# Substitutions in a minibinder against Cas6/Cse3/CasE

The target is the type I-E CRISPR-associated protein Cas6/Cse3/CasE from Cryobacterium.

Target sequence: MNHLTLVAAPTVRVKSWSDHGELHRLVMAMFQSANLPGEPNEKRAASNILFRIDEAPTGKVLLIRSDIAPTNLPRGAKTKAVPWQMPEAGAAIRFRLTANAIRRTRPVTPAVKRGVGMSPVDDVADWMTNKLAGALDDVTLFSHDRSVVTSGKSPLQLDAVDGYALVHDPEAVQHLLKTGVGRSKAFGCGLLTIARA

Starting binder sequence: MSLLEIAKKNLFVLLGLDPSKAKLLEDKAYIVNVASGRKRLIYEAVFEVEGKEITVALVYPLPKIEEKYNIFAYDNDEDDWI

The two are predicted to dock like this:
């Protein structure tokens, strides 16, 4: 199933819209835990609950995609079931995605360091093209907003993009819409949306 | 044929809208980077036509080679994301 839910920012209490750990908890609270399959730490992924913050003329809106409809919504929130009716291969589409586009950096001293550093990718257009390969061709970004927010106590790199593309494989596109693109899906990354163009 | 004329023609070809009734609201052209260090030219035109606000985008590889380009056309006010 494919459920899209839209929540206007004034209808919810949020201490910081840059605290994506808080936003994760807010989103999950819109679903009754007893209705979600899986262990507590698996419930988001088991129902493919993804979210994204979009800017509308009226202010911030929260977009949520899920396999199971939310049941505990703030007033004025809207949910609809959206059929999986994918555009055909070769179809022109536009898309939106906020992704955690990061790369590993070399350790400074291999003998001492145990972790690896993470940095924003240098070429977002190339990164997006590679992540969407097999699903979308001719990826062309016409809007890009780069920012840093938090996931709990850690920094979270965001790259919000809008682009044009051609559909390569409708089933591959559907899979990305359902399961998300890249890292940090629990924290407002990876929700891909498309529209016919 | 100019970029504007191509965009107007595609109101009919892609959306079935009459280009003779289209009013140009704005247009722009700009260059973006794509994968492998290549560049593309985007021409965007926004029309008011038959009560709708329609964007038509033409996306050309650079250096621009003849008529090779992709076309995108959509109603700015339709909320048809999936």
């Amino acid at each position: 199933m494919n459920h899209l839910t839209l929540v206007a920012a004034p209808t919810v209490r949020v201490k910081s819209w840059s605290d994506h750990g808080e936003l994760h908890r807010l989103v999950m609270a819109m679903f009754q835990s007893a209705n979600l399959p899986g262990e507590p730490n698996e419930k988001r992924a088991a129902s493919n609950i993804l979210f994204r913050i979009d800017e509308a003329p009226t202010g911030k809106v929260l977009l949520i995609r899920s396999d199971i409809a939310p049941t505990n919504l703030p007033r004025g929130a809207k949910t609809k079931a959206v059929p999986w009716q994918m555009p055909e291969a070769g179809a022109a589409i536009r898309f939106r995605l906020t992704a955690n586009a990061i790369r590993r950096t070399r350790p400074v001293t291999p003998a001492v360091k145990r972790g690896v550093g993470m940095s924003p990718v240098d070429d977002v257009a190339d990164w997006m093209t590679n992540k969407l390969a097999g699903a979308l061709d001719d990826v062309t970004l016409f809007s890009h907003d780069r920012s840093v927010v938090t996931s709990g106590k850690s920094p979270l790199q965001l790259d919000a993009v809008d682009g044009y593309a051609l559909v390569h494989d409708p089933e591959a596109v559907q899979h990305l819409l359902k399961t998300g693109v890249g890292r940090s899906k629990a924290f407002g990354c990876g929700l891909l949306t498309i529209a016919r163009a | 044929m100019s970029l504007l004329e191509i965009a107007k023609k595609n109101l009919f070809v892609l959306l079935g809208l009459d280009p003779s009734k289209a009013k140009l609201l704005e247009d722009k052209a700009y260059i973006v980077n794509v994968a492998s260090g290549r560049k593309r030219l985007i021409y965007e035109a926004v029309f008011e036509v038959e009560g709708k606000e329609i964007t038509v985008a033409l996306v050309y590889p650079l250096p621009k080679i003849e008529e090779k380009y992709n076309i995108f056309a959509y109603d700015n006010d339709e909320d048809d994301w999936i």

All structures and effects on binding are computational predictions, not measurements.

## N70→Q

N70, on the binder's fourth strand, hydrogen-bonds to target D138 and rests against target L166. With glutamine here, the variant scores far below the starting sequence, which remains the working design. Q70 keeps both contacts, but the hydrogen bond from binder Y74 to target Y164 disappears. Accommodating the extra methylene may shift the strand enough to disturb that bond.

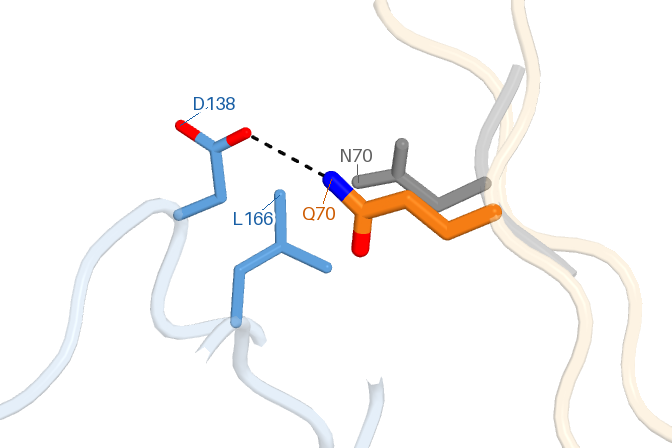
N70→Q beside target D138 and L166, with the old side chain in gray, the new one in orange and target residues in blue. Throughout, dashed lines are the polar contacts of just the one model drawn; the text counts only contacts that most of the models share.

## E44→I

Isoleucine replaces E44, a residue of the binder's second strand that hydrogen-bonds to target Y164. The substitution is expected to reduce affinity sharply, and the variant has no reliable placement on the target. A hydrocarbon side chain cannot accept a hydrogen bond from the tyrosine hydroxyl, which probably contributes to the loss.

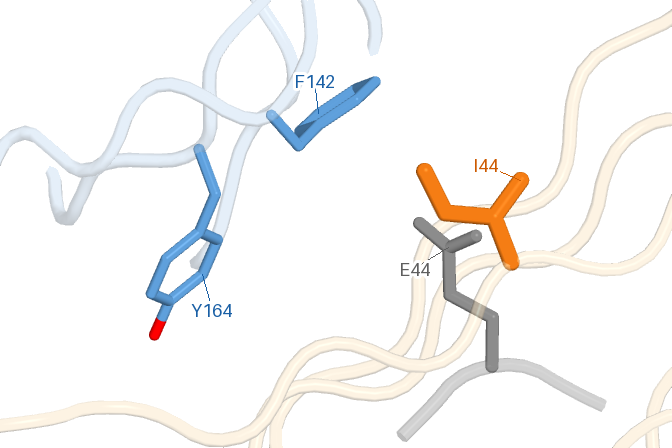
E44→I with target F142 and Y164.

## R40→H

On the same strand, binder R40 lies against target D138 and T140, hydrogen-bonding to T140 and to the D138 backbone. Histidine is predicted to be strongly deleterious here. The bound arrangement becomes uncertain, perhaps because the shorter, mostly neutral side chain cannot reach the groups that arginine bridges.

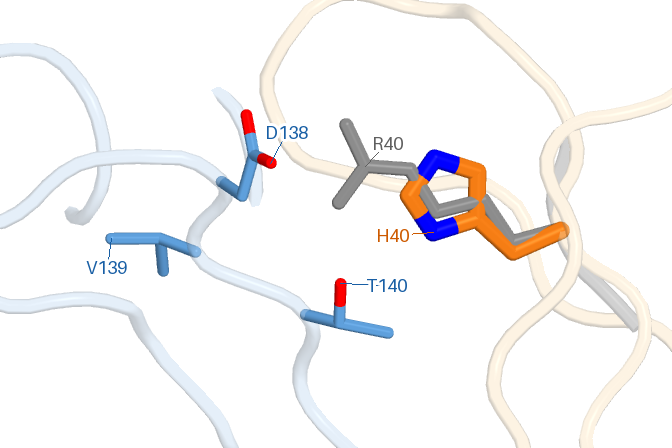
R40→H superimposed on the working design's pose, with target D138, V139 and T140.

## F72→E

This variant puts glutamate in place of binder F72, whose ring extends from the fourth strand to target A92, I93, Y164, A165 and A197. It scores far below the working design and yields no dependable complex. The patch is largely nonpolar, so burying a carboxylate there would likely strip it of water without offering a compensating partner.

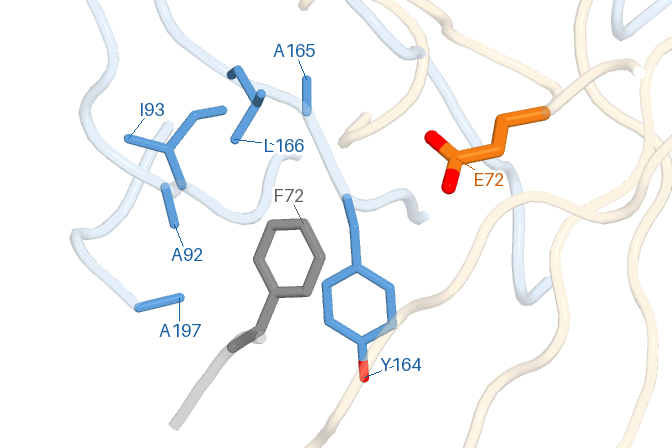
F72→E overlaid on the working design's pose, among target A92, I93, Y164, A165, L166 and A197.

## Y74→M

Further along that strand, binder Y74 contacts target R94 and Y164 and hydrogen-bonds to the latter. Changing it to methionine is expected to hurt. M74 retains only the R94 contact, although the backbone of binder I82 gains a hydrogen bond to target R65. That gain apparently does not offset losing both the packing and the bond at Y164.

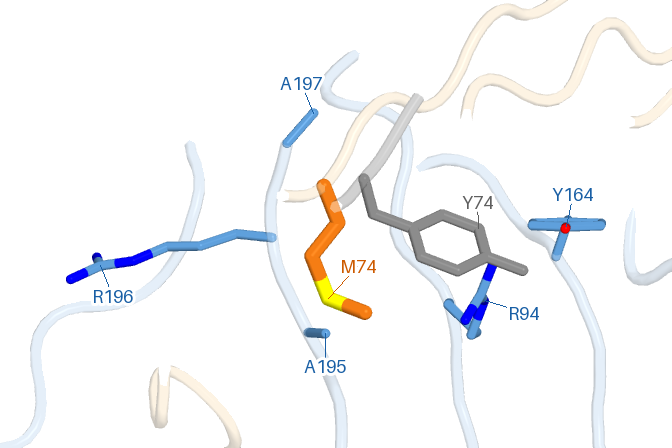
Y74→M with target R94, Y164, A195, R196 and A197.

## E78→Q

E78, in the binder's C-terminal loop, only grazes target R94. Its neutral counterpart, glutamine, is predicted to be highly deleterious, and the binder can no longer be positioned with confidence. Longer-range attraction to R94 may matter, but such a marginal contact does not explain the size of the effect.

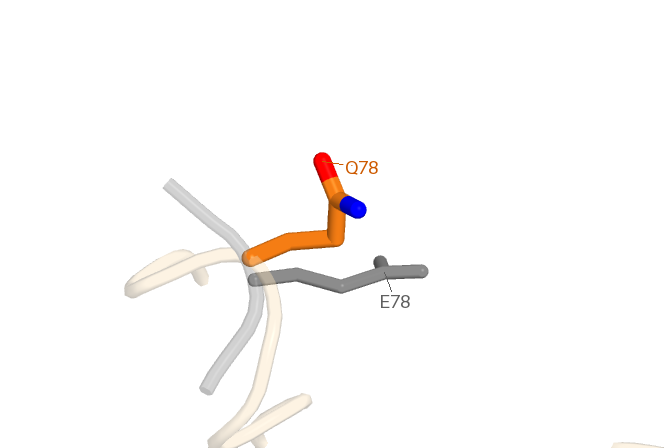
E78→Q superimposed on the working design's pose, with no target residue near enough to draw.

## Y74→V

Valine takes the place of binder Y74, the tyrosine that lies against target R94 and bonds to target Y164. A large reduction in affinity is predicted. V74 touches R94 but not Y164, while elsewhere binder D79 forms a salt bridge with target K80 and the binder I82 backbone bonds to target R65. As with methionine, added contacts in the tail seem unable to compensate for releasing Y164.

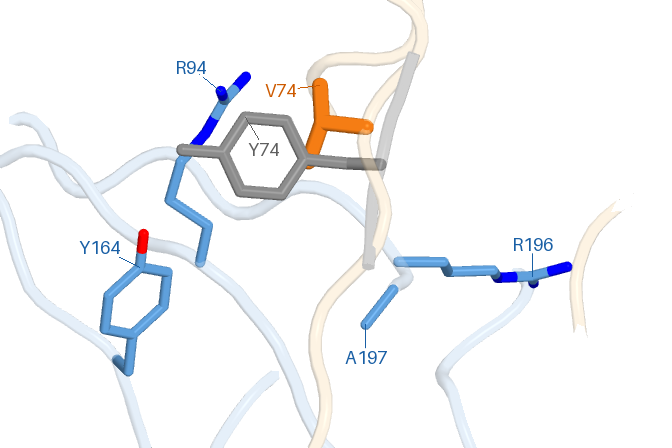
Y74→V with target R94, Y164, R196 and A197.

## V32→L

V32, on the binder's first strand, makes only light contact with target T140 and L141. The leucine variant scores far below the working design, with no well-defined binding mode. The contacts offer little explanation, though leucine is bulkier and less inclined to form strands than valine and could distort this part of the sheet.

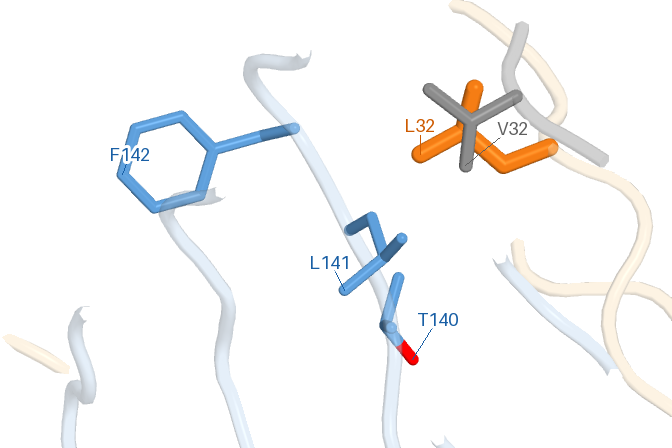
V32→L beside target T140, L141 and F142.

## A35→N

Also on the first strand, binder A35 sits against T129 in a target helix. Asparagine at this position is expected to reduce affinity. N35 contacts target D126 instead of T129, and binder Y74 loses its hydrogen bond to target Y164. The larger side chain may nudge the binder out of alignment, with effects elsewhere in the interface.

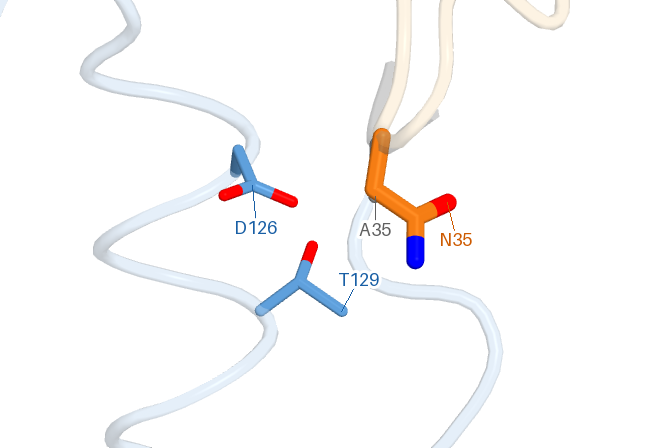
A35→N with target D126 and T129.

## A73→N

Asparagine is next placed at binder A73, which lies between F72 and Y74 and just brushes target A197. The substitution is expected to hurt badly, and the modelled complex is unreliable. Lost contact hardly accounts for this. Because side chains alternate sides along a strand, position 73 may point toward the binder's interior, where a larger polar group could fit poorly.

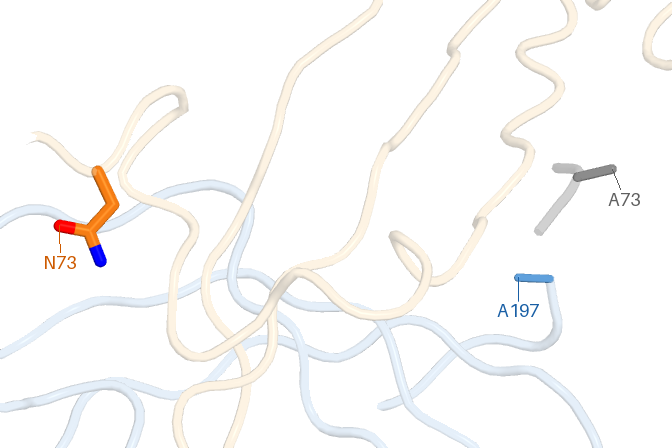
A73→N overlaid on the working design's pose, near target A197.

## Y74→D

Here aspartate replaces binder Y74, the aromatic partner of target R94 and Y164. The variant scores far below the working design and lacks a trustworthy pose. Although a carboxylate could in principle pair with R94, aspartate is probably too short to engage both target residues, and it is a poor strand former.

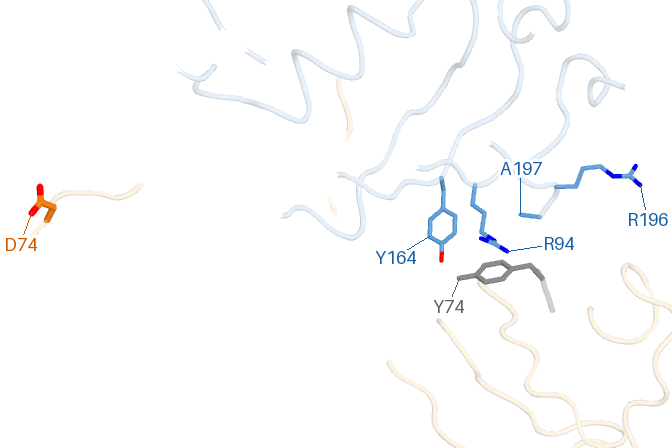
Y74→D superimposed on the working design's pose, with target R94, Y164, R196 and A197.

## R40→M

Methionine offers a long, uncharged side chain in place of binder R40, which hydrogen-bonds to target T140 and the D138 backbone. The predicted effect is severely deleterious, leaving the binder's position unresolved. Length and flexibility alone appear insufficient without arginine's hydrogen-bond donors and positive charge.

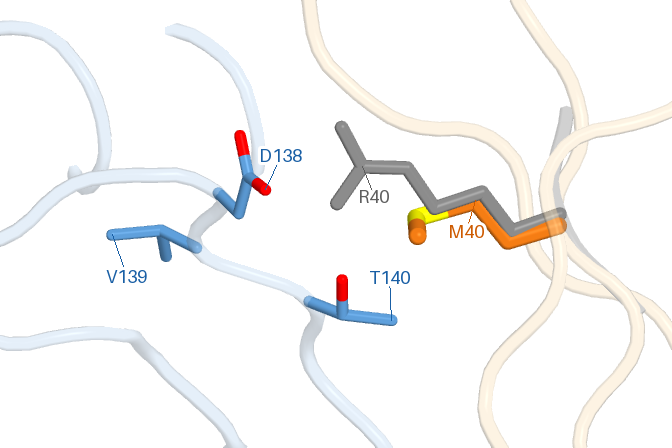
R40→M overlaid on the working design's pose, beside target D138, V139 and T140.

## F72→Y

Tyrosine adds a hydroxyl to binder F72, the ring seated among target A92, I93, Y164, A165 and A197. This is expected to reduce affinity greatly, and no convincing bound structure emerges. The site may lack room or a partner for the hydroxyl. Together with the glutamate variant, the result suggests that it tolerates polar groups poorly.

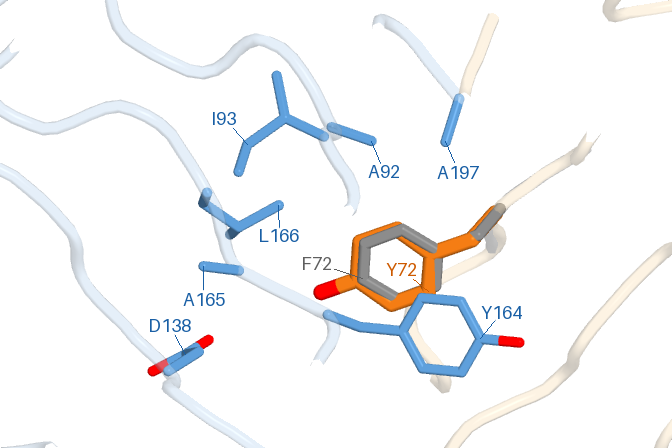
F72→Y superimposed on the working design's pose, with target A92, I93, D138, Y164, A165, L166 and A197.

## R40→V

Binder R40, with its contacts to target D138 and T140, is exchanged for the short, branched valine. The variant scores far below the working design, and its docking is uncertain. Valine suits a strand, so the likelier problem, shared with histidine and methionine, is the missing guanidinium group.

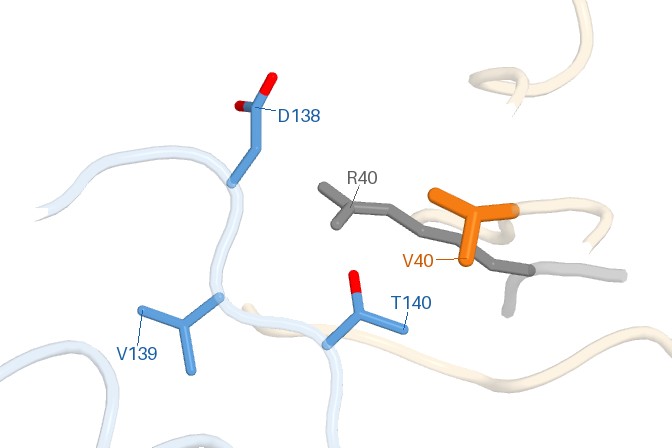
R40→V with target D138, V139 and T140.

## W81→T

Near the binder's C terminus, W81 spans two target strands, covering R94, F95 and R96 on one and T193, I194 and A195 on the other. Threonine here is expected to hurt considerably. Its contacts cannot be assigned reliably, but so small a side chain presumably leaves bare much of the surface that the indole covers.

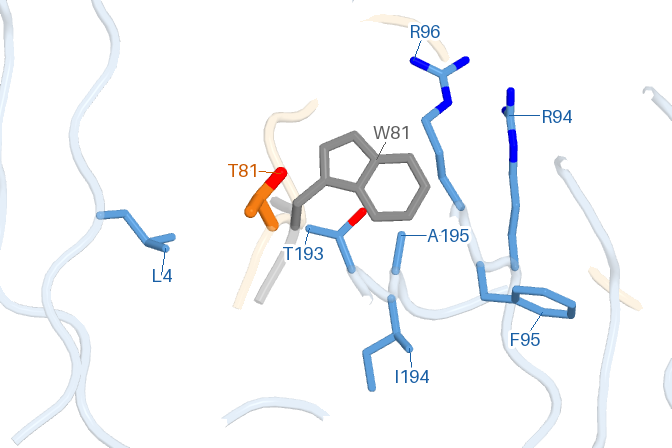
W81→T with target L4, R94, F95, R96, T193, I194 and A195.

## Y30→Q

Y30, on the binder's first strand, has only a glancing contact with target F142. With glutamine in its place, the variant scores far above the working design, until now the starting sequence. Q30 hydrogen-bonds to the F142 backbone. Elsewhere, binder I82 gains contact with target L177, and binder V59 loses contact with target Y164. The flexible amide probably reaches a backbone group that the rigid ring cannot, helping to anchor the strand. Q30 is carried forward.

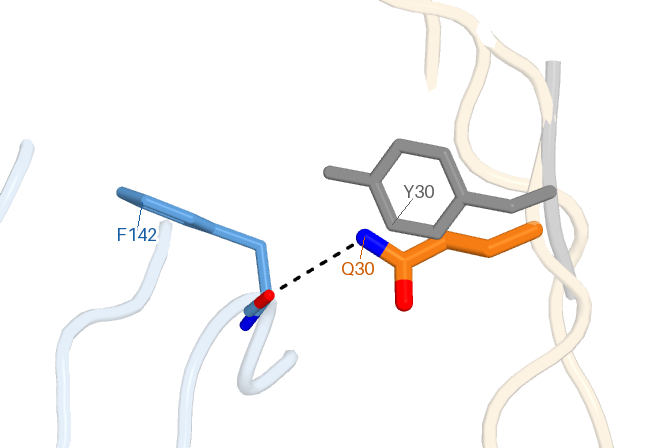
Y30→Q beside target F142.

## L14→K

In the working design carrying Q30, lysine replaces L14, a residue of the binder's first helix with no consistent target contact. The substitution is predicted to be beneficial and is retained. K14 hydrogen-bonds to the backbone of target A197, and binder D80 gains a salt bridge with target R94. Lysine's length likely lets the helix reach the target, and its charge may suit the chain terminus at A197.

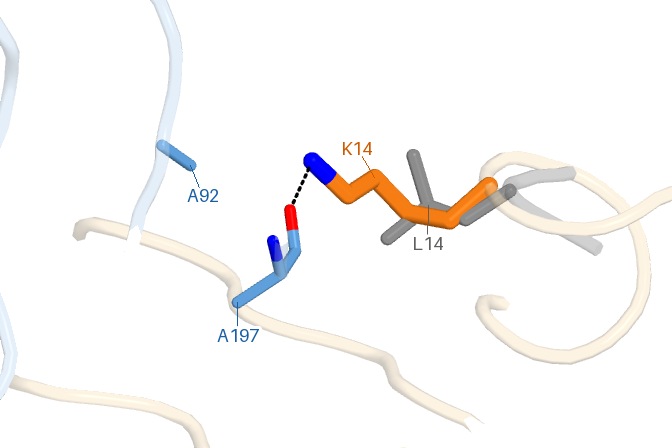
L14→K with target A92 and A197.

## The design with Y30→Q and L14→K

The best design of the series carries these two substitutions. It scores far above the starting sequence, and its interface is predicted with confidence.

Final binder sequence: MSLLEIAKKNLFVKLGLDPSKAKLLEDKAQIVNVASGRKRLIYEAVFEVEGKEITVALVYPLPKIEEKYNIFAYDNDEDDWI

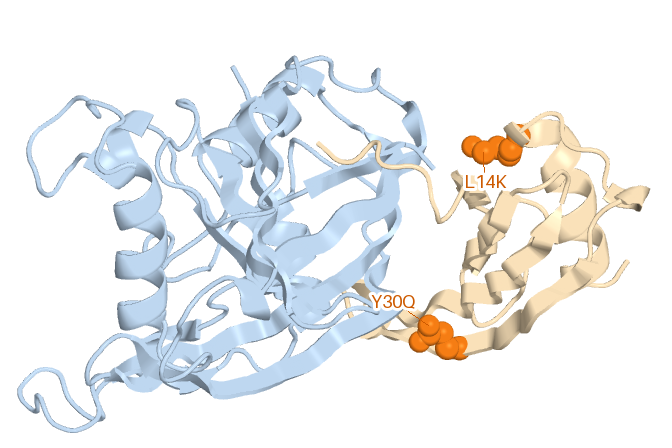
The final complex, with the target in pale blue, the binder in pale orange and the Y30→Q and L14→K side chains as orange spheres.

For this target, the predictions favor a binder sheet and tail that present three aromatic side chains: phenylalanine at 72 for the nonpolar patch around target A92 and I93, tyrosine at 74 for target R94 and Y164, and tryptophan at 81 across the target strands bearing F95 and I194. Binder V34, I42, A57, V59 and I82 add nonpolar packing in the model, although no variant tests them.

Around these, the predictions favor polar side chains of the appropriate reach. Binder K14, Q30 and R40 all hydrogen-bond to the target backbone, K14 at A197, Q30 at F142, and R40 at D138 and V139. Binder E44 pairs with target Y164 and binder N70 with target D138, while D79 and D80 in the binder's acidic tail meet target K80 and R94.

The modelled results argue against polar groups at binder position 72, smaller replacements at 40, 74 and 81, and removal of the carboxylate at 44 or 78. They also favor keeping positions 32, 35, 70 and 73 compact, since even the modest enlargement tried at each is expected to reduce affinity.